Target: ParD-like antitoxin of a bacterial type II toxin-antitoxin system.

Target sequence: MSVAVRISNSLAIKAKIRSKAMHRSVAGQIEYWAKMGEILEDNPDLSFAFVQEILIGKEEAENSELTPYEFQ

Starting design, an antibody Fv with heavy chain H: and light chain L:, VH: EVKLVESGGGLVQPGGSLKLSCATSGFTFSKNRMYWVRQNSEKRLEWVAFIFASGNLTFYADIVKGRFTISRDNAKNTLYLQMSRLKSEDTAMYYCTRVPSSEDKDDKYGSAFIDWGQGTLVTVSA VL: DIQMTQTTSSLSASLGDRVTISCRASQDVENYVNWYQQKPDGTVKLLIFYANKLQSGVPSRFSGSGSGTDYSLTISNLEQEDIATYFCQQAYTASTTFGGGTKLEIL

The predicted pose of the binder on its target:
């Protein structure tokens, strides 16, 4: 289930720019940032680079599973 | 008083499966990242897997990837380790451990294992 | 992976002695070294974190020191209850690693 929320225009603009560079939807980019912040805040022993690698790797696996196989 | 109590160990044949449990109390389980750490017959300690507080993100040592699944039930304050396709090198004492959270007062802990259970023995033998 | 080496696998000492257990990291771990005590019954507890900080509830006769790649645990005024195996751990990376352990026996 998704929930609609309002965010500032400046954050939405930054998310649009970053989402294109990162091949994410705008909502996906905002969710990525939110998830990153949540994990870093709760796990002070983990580095940004480590959490980033985990979240990017999870995102790539999920996108792979959604890609249709070639029909013959 | 923090308590971590492991269970579910036992004797199993190669290729078999076991599910370990760790019942916890005395801390806010839902806010803590949790690990399984094992000690083999040569007394070497090695981390096995860890799971983030929400349960949505997990990480595994290379030697167990694809065979083990760490999980948690925050409503029951319980950590789990599902082990499959067990090998003789998986024979070890398995410890449930807690690492610091943002509630812990000293950020210099790092990935310290601040609380340990008594362990549960897994023996994989033909 | 960062290797943690405890070259001394066992050590004998007398009640009241001061002993030092060494641990070397394969690279600089920026003082993210922790020390654990494992009693003969298998119970494990944290003694020292961040190279030299004493964990709550641990007697002050335990102390840690070191920097860079070289770290030590010192136990002053040995007591019978100190019969245990002592492990170092690097907590610099999430793929944390332990030393091989040093077993302390009291004569």
């Amino acid at each position: 289930m998704s929930v609609a929320v309002r965010i500032s225009n400046s954050l939405a603009i930054k998310a649009k720019i970053r989402s294109k560079a990162m091949h994410r939807s705008v909502a996906g980019q905002i969710e990525y940032w939110a998830k990153m912040g949540e994990i870093l805040e709760d796990n002070p022993d983990l580095s940004f680079a480590f959490v980033q690698e985990i979240l990017i790797g999870k995102e790539e696996a999920e996108n792979s599973e959604l890609t249709p196989y070639e029909f013959q | 008083e923090v308590k971590l109590v492991e269970s579910g160990g036992g004797l199993v044949q190669p290729g078999g499966s076991l599910k370990l449990s760790c019942a916890t109390s005395g801390f806010t389980f839902s806010k803590n990242r949790m690990y399984w750490v094992r000690q083999n017959s040569e007394k070497r300690l090695e981390w096995v897997a860890f799971i983030f507080a929400s349960g949505n993100l997990t990480f595994y040592a290379d030697i167990v990837k694809g065979r083990f699944t760490i999980s948690r039930d925050n409503a029951k304050n319980t950590l789990y380790l599902q082990m499959s396709r067990l090998k003789s090198e998986d024979t070890a004492m398995y410890y449930c451990t807690r690492v610091p959270s943002s509630e812990d007062k000293d950020d210099k802990y790092g990935s310290a294992f601040i609380d340990w259970g008594q362990g549960t023995l897994v023996t994989v033998s033909a | 992976d960062i290797q943690m080496t405890q070259t001394t696998s066992s050590l004998s000492a007398s009640l009241g002695d001061r002993v030092t257990i060494s641990c070397r990291a394969s690279q600089d771990v920026e003082n993210y070294v922790n020390w654990y005590q494992q009693k003969p019954d298998g119970t494990v507890k944290l003694l020292i974190f961040y190279a030299n900080k004493l964990q709550s509830g641990v007697p002050s006769r335990f102390s840690g020191s070191g920097s860079g790649t070289d770290y030590s645990l010192t136990i002053s005024n040995l007591e019978q209850e100190d019969i245990a195996t002592y492990f170092c751990q690097q907590a610099y990376t999430a793929s944390t690693t332990f030393g091989g352990g040093t077993k302390l026996e009291i004569l």

Every structure and every verdict on binding here is computed; no measured affinity backs any of them. Residues are numbered sequentially along each chain shown. The template is the best design so far, beginning with the starting design.

## Mutant 1: H:F52->Y

The edit sits in CDR-H2 and adds a hydroxyl to an aromatic ring. In the template, H:F52 lies against I39, N43 and L46 of the target, a mostly greasy contact.

Quick pass on H:F52->Y: seems to hurt binding, by prediction. The template stays as it is. The model cannot settle where the tyrosine side chain goes, so the old contacts are no longer reliably there. A likely reason is that the added polar group sits poorly where the phenylalanine met I39 and L46.

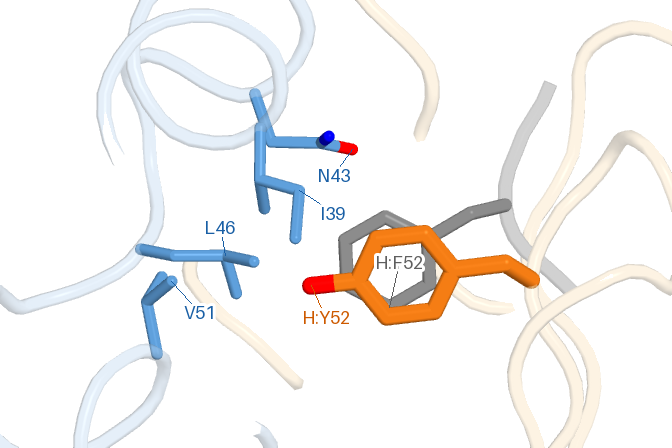
Close-up of H:F52->Y, with the old side chain in gray, the new one in orange and the target's I39, N43, L46 and V51 in blue. Dashes in these pictures mark polar contacts in a single prediction; the description keeps to bonds found in a majority of the models.

## Mutant 2: L:A94->W

This edit is in CDR-L3. The small side chain of L:A94 rests against the target's F50, and the edit replaces it with the largest side chain available.

L:A94->W in the binder is expected to lower affinity for the target, and the template is kept. The tryptophan has no clearly defined position in the model, and the contact with the target's F50 is not reliably replaced. Tryptophan is aromatic and could in principle suit a phenylalanine, so size is the likelier problem: there may be too little room for it here.

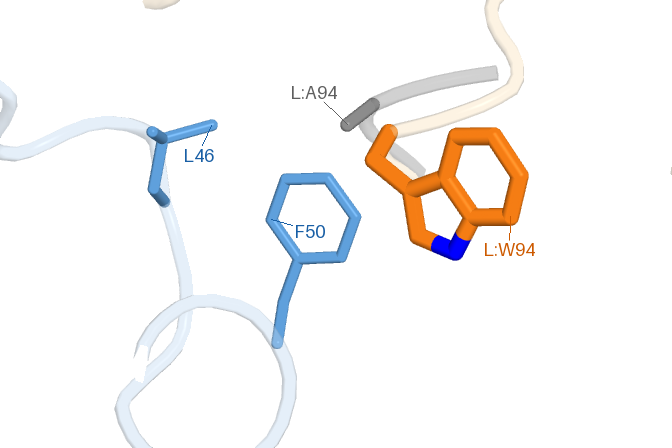
Close-up of L:A94->W, with the target's L46 and F50.

## Mutant 3: H:S102->L

H:S102 is in CDR-H3, at the margin of the interface, with only slight contact to D42 and P44 of the target. The edit trades a small polar side chain for a larger greasy one.

Under H:S102->L, binding to the target is predicted to be unaffected. The edit is not carried forward. The leucine's placement is uncertain, and no dependable new contact appears. Since the serine contributes little to begin with, losing it probably costs little.

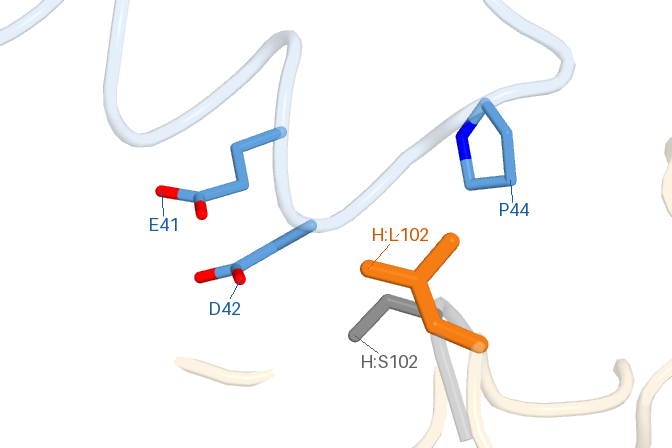
Close-up of H:S102->L, the mutant laid onto the earlier design's pose, with the target's E41, D42 and P44.

## Mutant 4: H:R33->K

H:R33, in CDR-H1, hydrogen-bonds to the target's N43, forms a salt bridge with its D45 and lies against its L46. The edit keeps the positive charge but changes the group that carries it.

When H:R33->K is introduced, the complex with the target is predicted to be far tighter, and this mutant becomes the new template. The lysine keeps the hydrogen bond to N43, the salt bridge with D45 and the contact with L46, and now also rests against N43. Elsewhere, the backbone of L:S95 gains a hydrogen bond to the target's E53, while H:F52 loses its contact with N43. A positive charge plainly suits D45, but both residues supply one, so the contacts do not fully explain so large a gain.

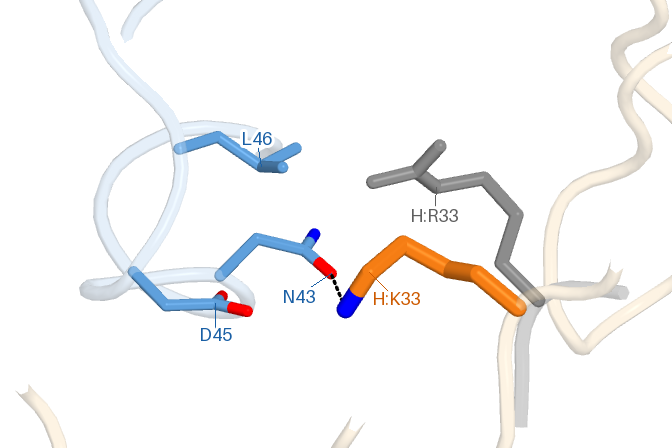
Close-up of H:R33->K, the old binder laid onto the new pose, with the target's N43, D45 and L46.

## Mutant 5: L:S95->T

L:S95, in CDR-L3, makes two kinds of hydrogen bond to the target's E53, one from its backbone and one from its side chain. Threonine keeps the hydroxyl and adds a methyl group.

Quick pass on L:S95->T: seems to hurt binding, again by prediction, so the template does not change. Both kinds of hydrogen bond to E53 survive, and neighboring L:A94 even gains contact with E53. Nothing in these contacts accounts for the loss. The extra bulk may be unwelcome, but that is only a guess.

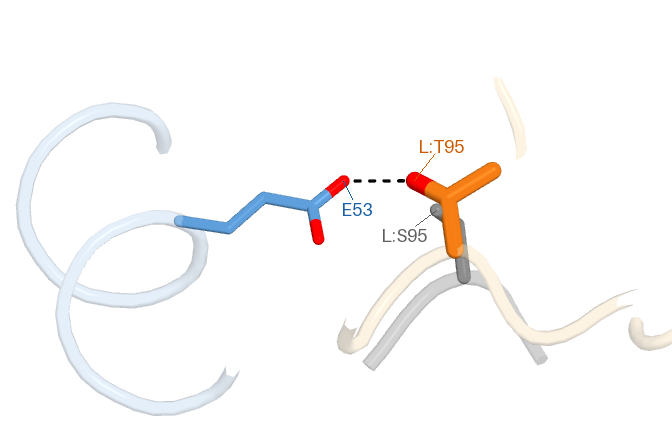
Close-up of L:S95->T, with the target's E53.

## Mutant 6: L:Y32->D

L:Y32, in CDR-L1, lays its aromatic ring against the target's S47. The edit puts a short, negatively charged side chain in its place.

L:Y32->D in the binder is expected to lower affinity for the target, and by a large margin. The template is retained. The aspartate holds no steady contact with the target, and the damage spreads: L:Y92 loses its packing against S47 and its backbone-to-backbone hydrogen bond with the target's F50, while H:K33 loses its packing against N43. The likely reason is the loss of a broad aromatic surface that a small acid cannot replace.

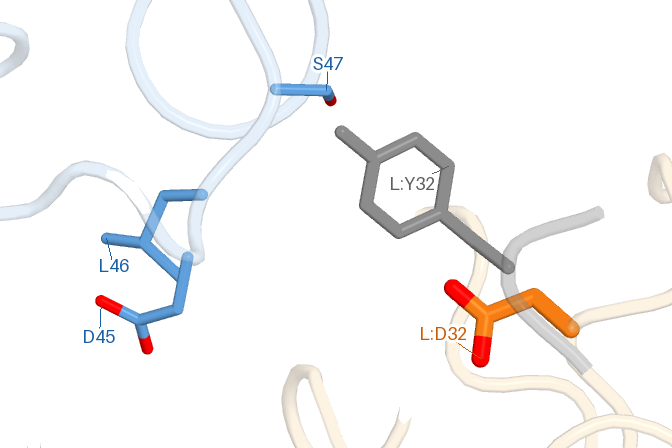
Close-up of L:Y32->D, with the target's D45, L46 and S47.

## Mutant 7: H:S111->N + L:Y92->L

Two edits arrive together. H:S111, in CDR-H3, rests against the target's F50. L:Y92, in CDR-L3, does more: its ring lies against S47 and A49, and its backbone hydrogen-bonds to S47 and to the backbone of the target's F50.

Under H:S111->N + L:Y92->L, binding to the target is predicted to be worse, and neither edit is kept. H:N111 still touches the target's F50. L:L92 keeps only the backbone hydrogen bond to S47, and H:K33 again loses its packing against N43. The lost contacts at L:92 make the missing aromatic ring a plausible cause, but the pair was never separated, so the share of each edit stays open.

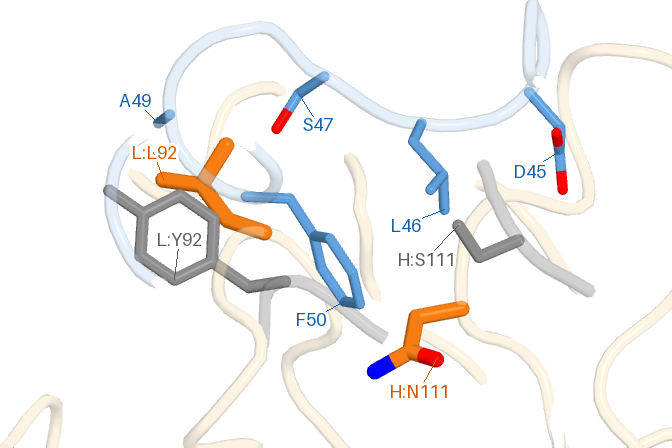
Close-up of L:Y92->L and H:S111->N, with the target's D45, L46, S47, A49 and F50.

## Mutant 8: H:F50->D + H:L57->F

Both edits fall in CDR-H2. H:F50 lies against F50 and I54 of the target, and H:L57 against I54 and K58. One edit turns a greasy ring into an acid; the other turns a greasy chain into a ring.

When H:F50->D + H:L57->F is introduced, the complex with the target is predicted to be far weaker. The template stands. Neither new side chain takes up a well-defined position, so both sets of contacts become unreliable. A charged aspartate facing the target's F50 and I54 is an obvious mismatch, though the phenylalanine at H:57 may share the blame.

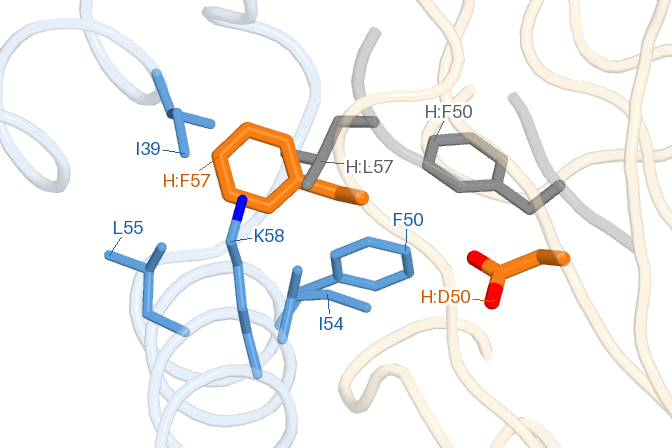
Close-up of H:L57->F and H:F50->D, with the target's I39, F50, I54, L55 and K58.

## Mutant 9: L:T93->D

L:T93, in CDR-L3, only grazes F50 and E53 of the target. The edit gives it a negative charge.

Quick pass on L:T93->D: seems to hurt binding badly, according to the prediction, and the edit is dropped. The aspartate now sits against E53, bringing two negative charges close together, and L:Y92 loses its packing against S47. Repulsion between like charges is the likely reason, and it shows that a new contact is not always a helpful one.

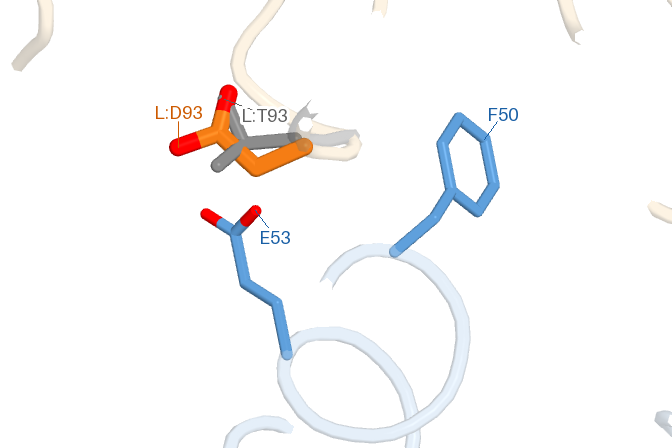
Close-up of L:T93->D, the old binder laid onto the new pose, with the target's F50 and E53.

## Mutant 10: H:D107->F + H:G110->S

Both edits are in CDR-H3. H:D107 rests against the target's P44, while H:G110 makes only marginal contact with D45. The first edit swaps an acid for an aromatic ring; the second adds a small hydroxyl-bearing side chain.

H:D107->F + H:G110->S in the binder is expected to raise affinity for the target, and the pair enters the template. H:F107 lies against both P44 and D45, while H:S110 stays as marginal as the glycine was. A greasy ring beside a proline is sensible chemistry, and an acid near D45 is gone. Still, the two edits are only seen together, so the gain belongs to the pair.

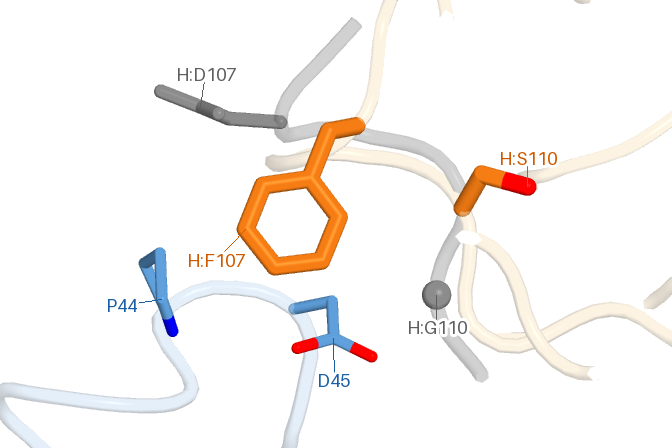
Close-up of H:D107->F and H:G110->S, with the target's P44 and D45.

## Mutant 11: H:K33->M + H:F52->S

This mutant changes two residues in neighboring loops. H:K33 (CDR-H1) has its hydrogen bond to N43, its salt bridge with D45 and its packing against N43 and L46. H:F52 (CDR-H2) lies against I39, L46 and I54. Methionine removes the charge, and serine removes the ring.

Under H:K33->M + H:F52->S, binding to the target is predicted to be far worse, so the template is unchanged. H:M33 keeps only L46, and H:S52 has no lasting contact. H:L57 picks up I54 and L55, and H:F107 loses D45. Losing a charge partner for D45 and a greasy ring at once probably leaves too much unreplaced, but the two losses cannot be weighed separately.

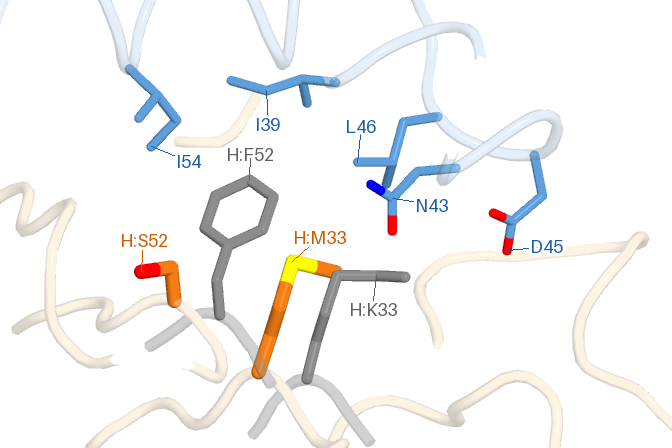
Close-up of H:K33->M and H:F52->S, with the target's I39, N43, D45, L46 and I54.

## Mutant 12: H:S110->N

H:S110, in CDR-H3, has only a faint contact with the target's D45. Asparagine is also polar and uncharged, but bulkier.

When H:S110->N is introduced, the complex with the target is predicted to be weaker, and serine remains in the template. The asparagine touches D45 as faintly as the serine did, and neighboring H:Y109 even gains a backbone-to-backbone hydrogen bond with P44. The contacts therefore offer no explanation for the drop.

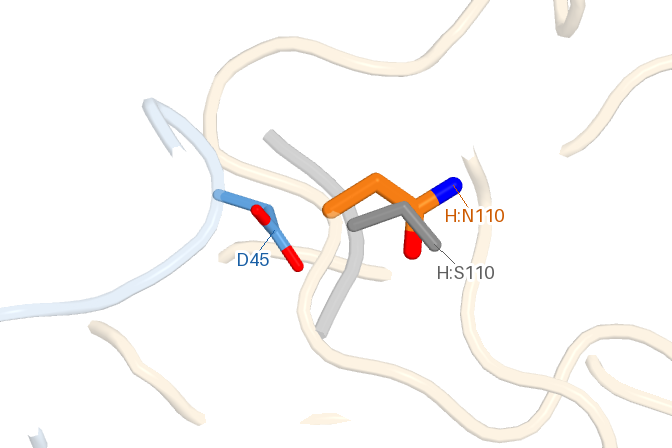
Close-up of H:S110->N, with the target's D45.

## Mutant 13: L:A94->S

Back in CDR-L3, L:A94 now lies against F50 and I54 of the target, and its backbone hydrogen-bonds to E53. The edit adds a single hydroxyl.

Quick pass on L:A94->S: seems to hurt binding, with a large predicted loss. Alanine stays in the template. The serine gains a side-chain hydrogen bond to E53 and keeps its backbone one, but it loses I54. Around it, the backbone of L:S95 loses its hydrogen bond to E53, H:F59 loses E53 and H:L57 loses K58, while L:T93 moves against E53. A polar group among greasy neighbors may be the trouble, and one new hydrogen bond does not appear to pay for the rest.

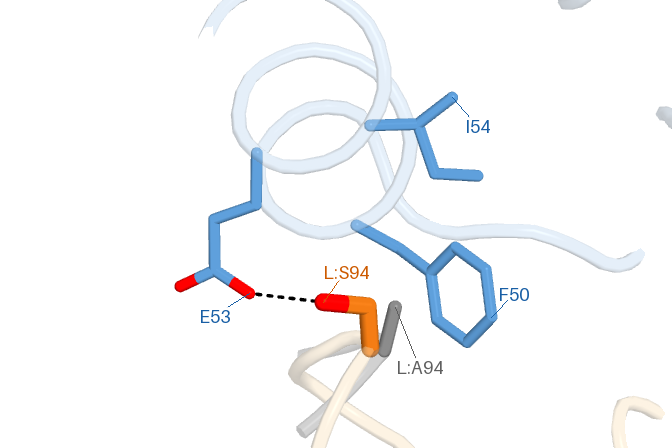
Close-up of L:A94->S, with the target's F50, E53 and I54.

## Mutant 14: H:F59->W

H:F59, in CDR-H2, rests against E53 and I54 of the target. The edit exchanges one aromatic side chain for a larger one that can also hydrogen-bond.

H:F59->W in the binder is expected to leave affinity for the target intact. The phenylalanine is retained. On paper the tryptophan does more: it keeps E53 and I54, adds G57 and hydrogen-bonds to E53. H:L57 also gains I54, and the backbone of H:T58 gains a hydrogen bond to K58. Why these extras bring no predicted benefit is not clear from the contacts, though both side chains offer the aromatic surface this spot already uses.

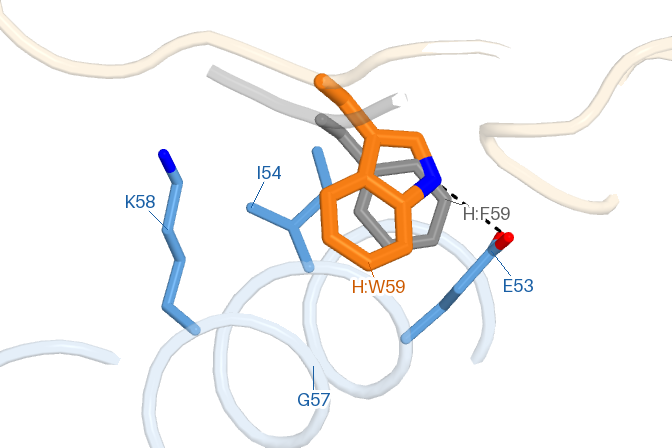
Close-up of H:F59->W, with the target's E53, I54, G57 and K58.

## Mutant 15: H:S111->P

In the current template, H:S111 of CDR-H3 makes only slight contact with the target's D45. The edit replaces its small polar side chain with a nonpolar ring.

Under H:S111->P, binding to the target is predicted to be better, and proline joins the template. It lies against D45, L46 and F50 of the target, while H:F107 gives up D45. The likely gain is added nonpolar surface against L46 and F50.

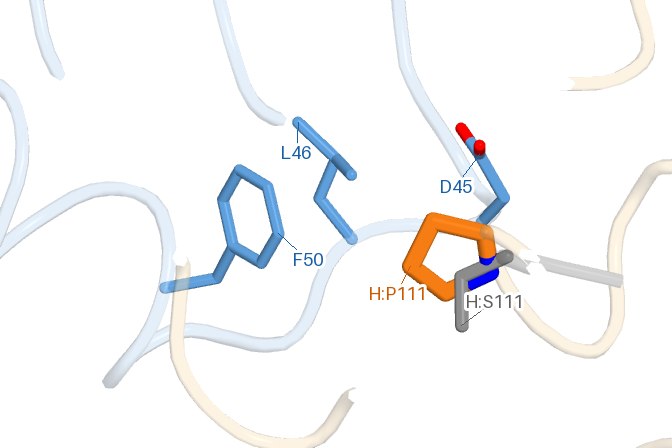
Close-up of H:S111->P, with the target's D45, L46 and F50.

## Mutant 16: H:F59->K + L:Y32->Q

H:F59 (CDR-H2) rests against E53 and I54 of the target, and L:Y32 (CDR-L1) against S47. The edits replace both rings, one with a positively charged chain and the other with an uncharged polar one.

When H:F59->K + L:Y32->Q is introduced, the complex with the target is predicted to be far weaker, and the template holds. H:K59 still touches E53 and I54, but L:Q32 has no steady contact. The backbone of L:Y92 loses its hydrogen bond to S47, and H:F107 and H:K108 both lose P44. New contacts with D45 and P44 from H:P100, H:Y109 and H:S110 do not rescue the prediction. Losing the ring at L:32 fits the earlier result with aspartate there, but the lysine's part remains unknown.

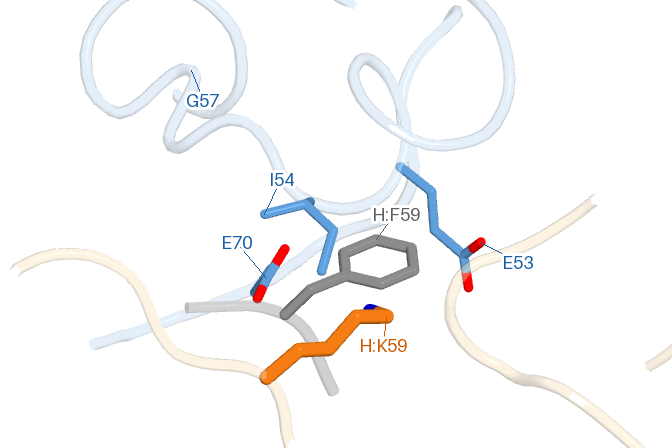
Close-up of H:F59->K, with the target's E53, I54, G57 and E70.

## Mutant 17: H:F50->M

H:F50, in CDR-H2, lies against F50 and I54 of the target. Methionine is also greasy, but flexible and not aromatic.

Quick pass on H:F50->M: seems binding-neutral, as far as the prediction goes. The template keeps its phenylalanine. The methionine holds on to the target's F50 but lets go of I54. Shared nonpolar character probably explains why the swap is tolerated.

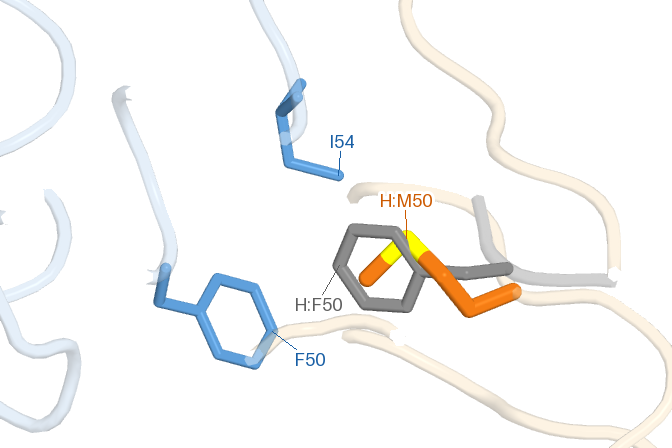
Close-up of H:F50->M, with the target's F50 and I54.

## The final design

The best design overall is the template from mutant 15, carrying H:R33->K + H:D107->F + H:G110->S + H:S111->P. It is predicted to bind far better than the starting design, with moderate confidence in the modelled interface.

Final design: VH: EVKLVESGGGLVQPGGSLKLSCATSGFTFSKNKMYWVRQNSEKRLEWVAFIFASGNLTFYADIVKGRFTISRDNAKNTLYLQMSRLKSEDTAMYYCTRVPSSEDKDFKYSPAFIDWGQGTLVTVSA VL: DIQMTQTTSSLSASLGDRVTISCRASQDVENYVNWYQQKPDGTVKLLIFYANKLQSGVPSRFSGSGSGTDYSLTISNLEQEDIATYFCQQAYTASTTFGGGTKLEIL

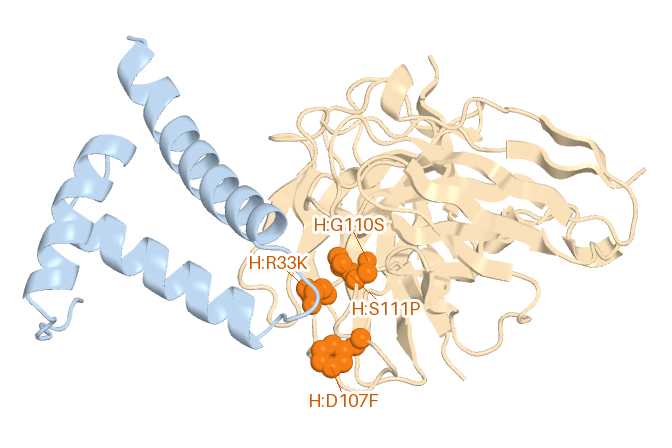
The whole final complex, with the target in pale blue, the binder in pale orange and the side chains that differ from the start as orange spheres.

## What this target wants from a binder

The predictions favor a positive charge at H:33, facing D45 and N43 of the target, with lysine well ahead of arginine. Around it they favor greasy side chains in CDR-H2. H:52 does best as phenylalanine, since even an added hydroxyl is predicted to hurt. H:50 accepts phenylalanine or methionine against the target's F50, and H:59 accepts phenylalanine or tryptophan near E53 and I54. Leucine at H:57 meets I54 and K58, though its one replacement was tested only alongside another edit.

In CDR-H3, proline at H:111 is favored against L46 and F50. Phenylalanine at H:107 suits P44, with its credit shared with serine at H:110, where asparagine looks worse.

On the light chain, the predictions favor tyrosine at L:32 beside S47 and, less certainly, at L:92 beside S47 and A49. L:94 should stay small and nonpolar: both tryptophan and serine are predicted to hurt. Serine at L:95 is preferred to threonine for meeting E53.

What to avoid follows from the same results: a negative charge at L:93, close to E53; loss of the ring at L:32; and, with less certainty, an acid at H:50. Extra contacts alone are a poor guide, since several mutants gain them without any predicted improvement.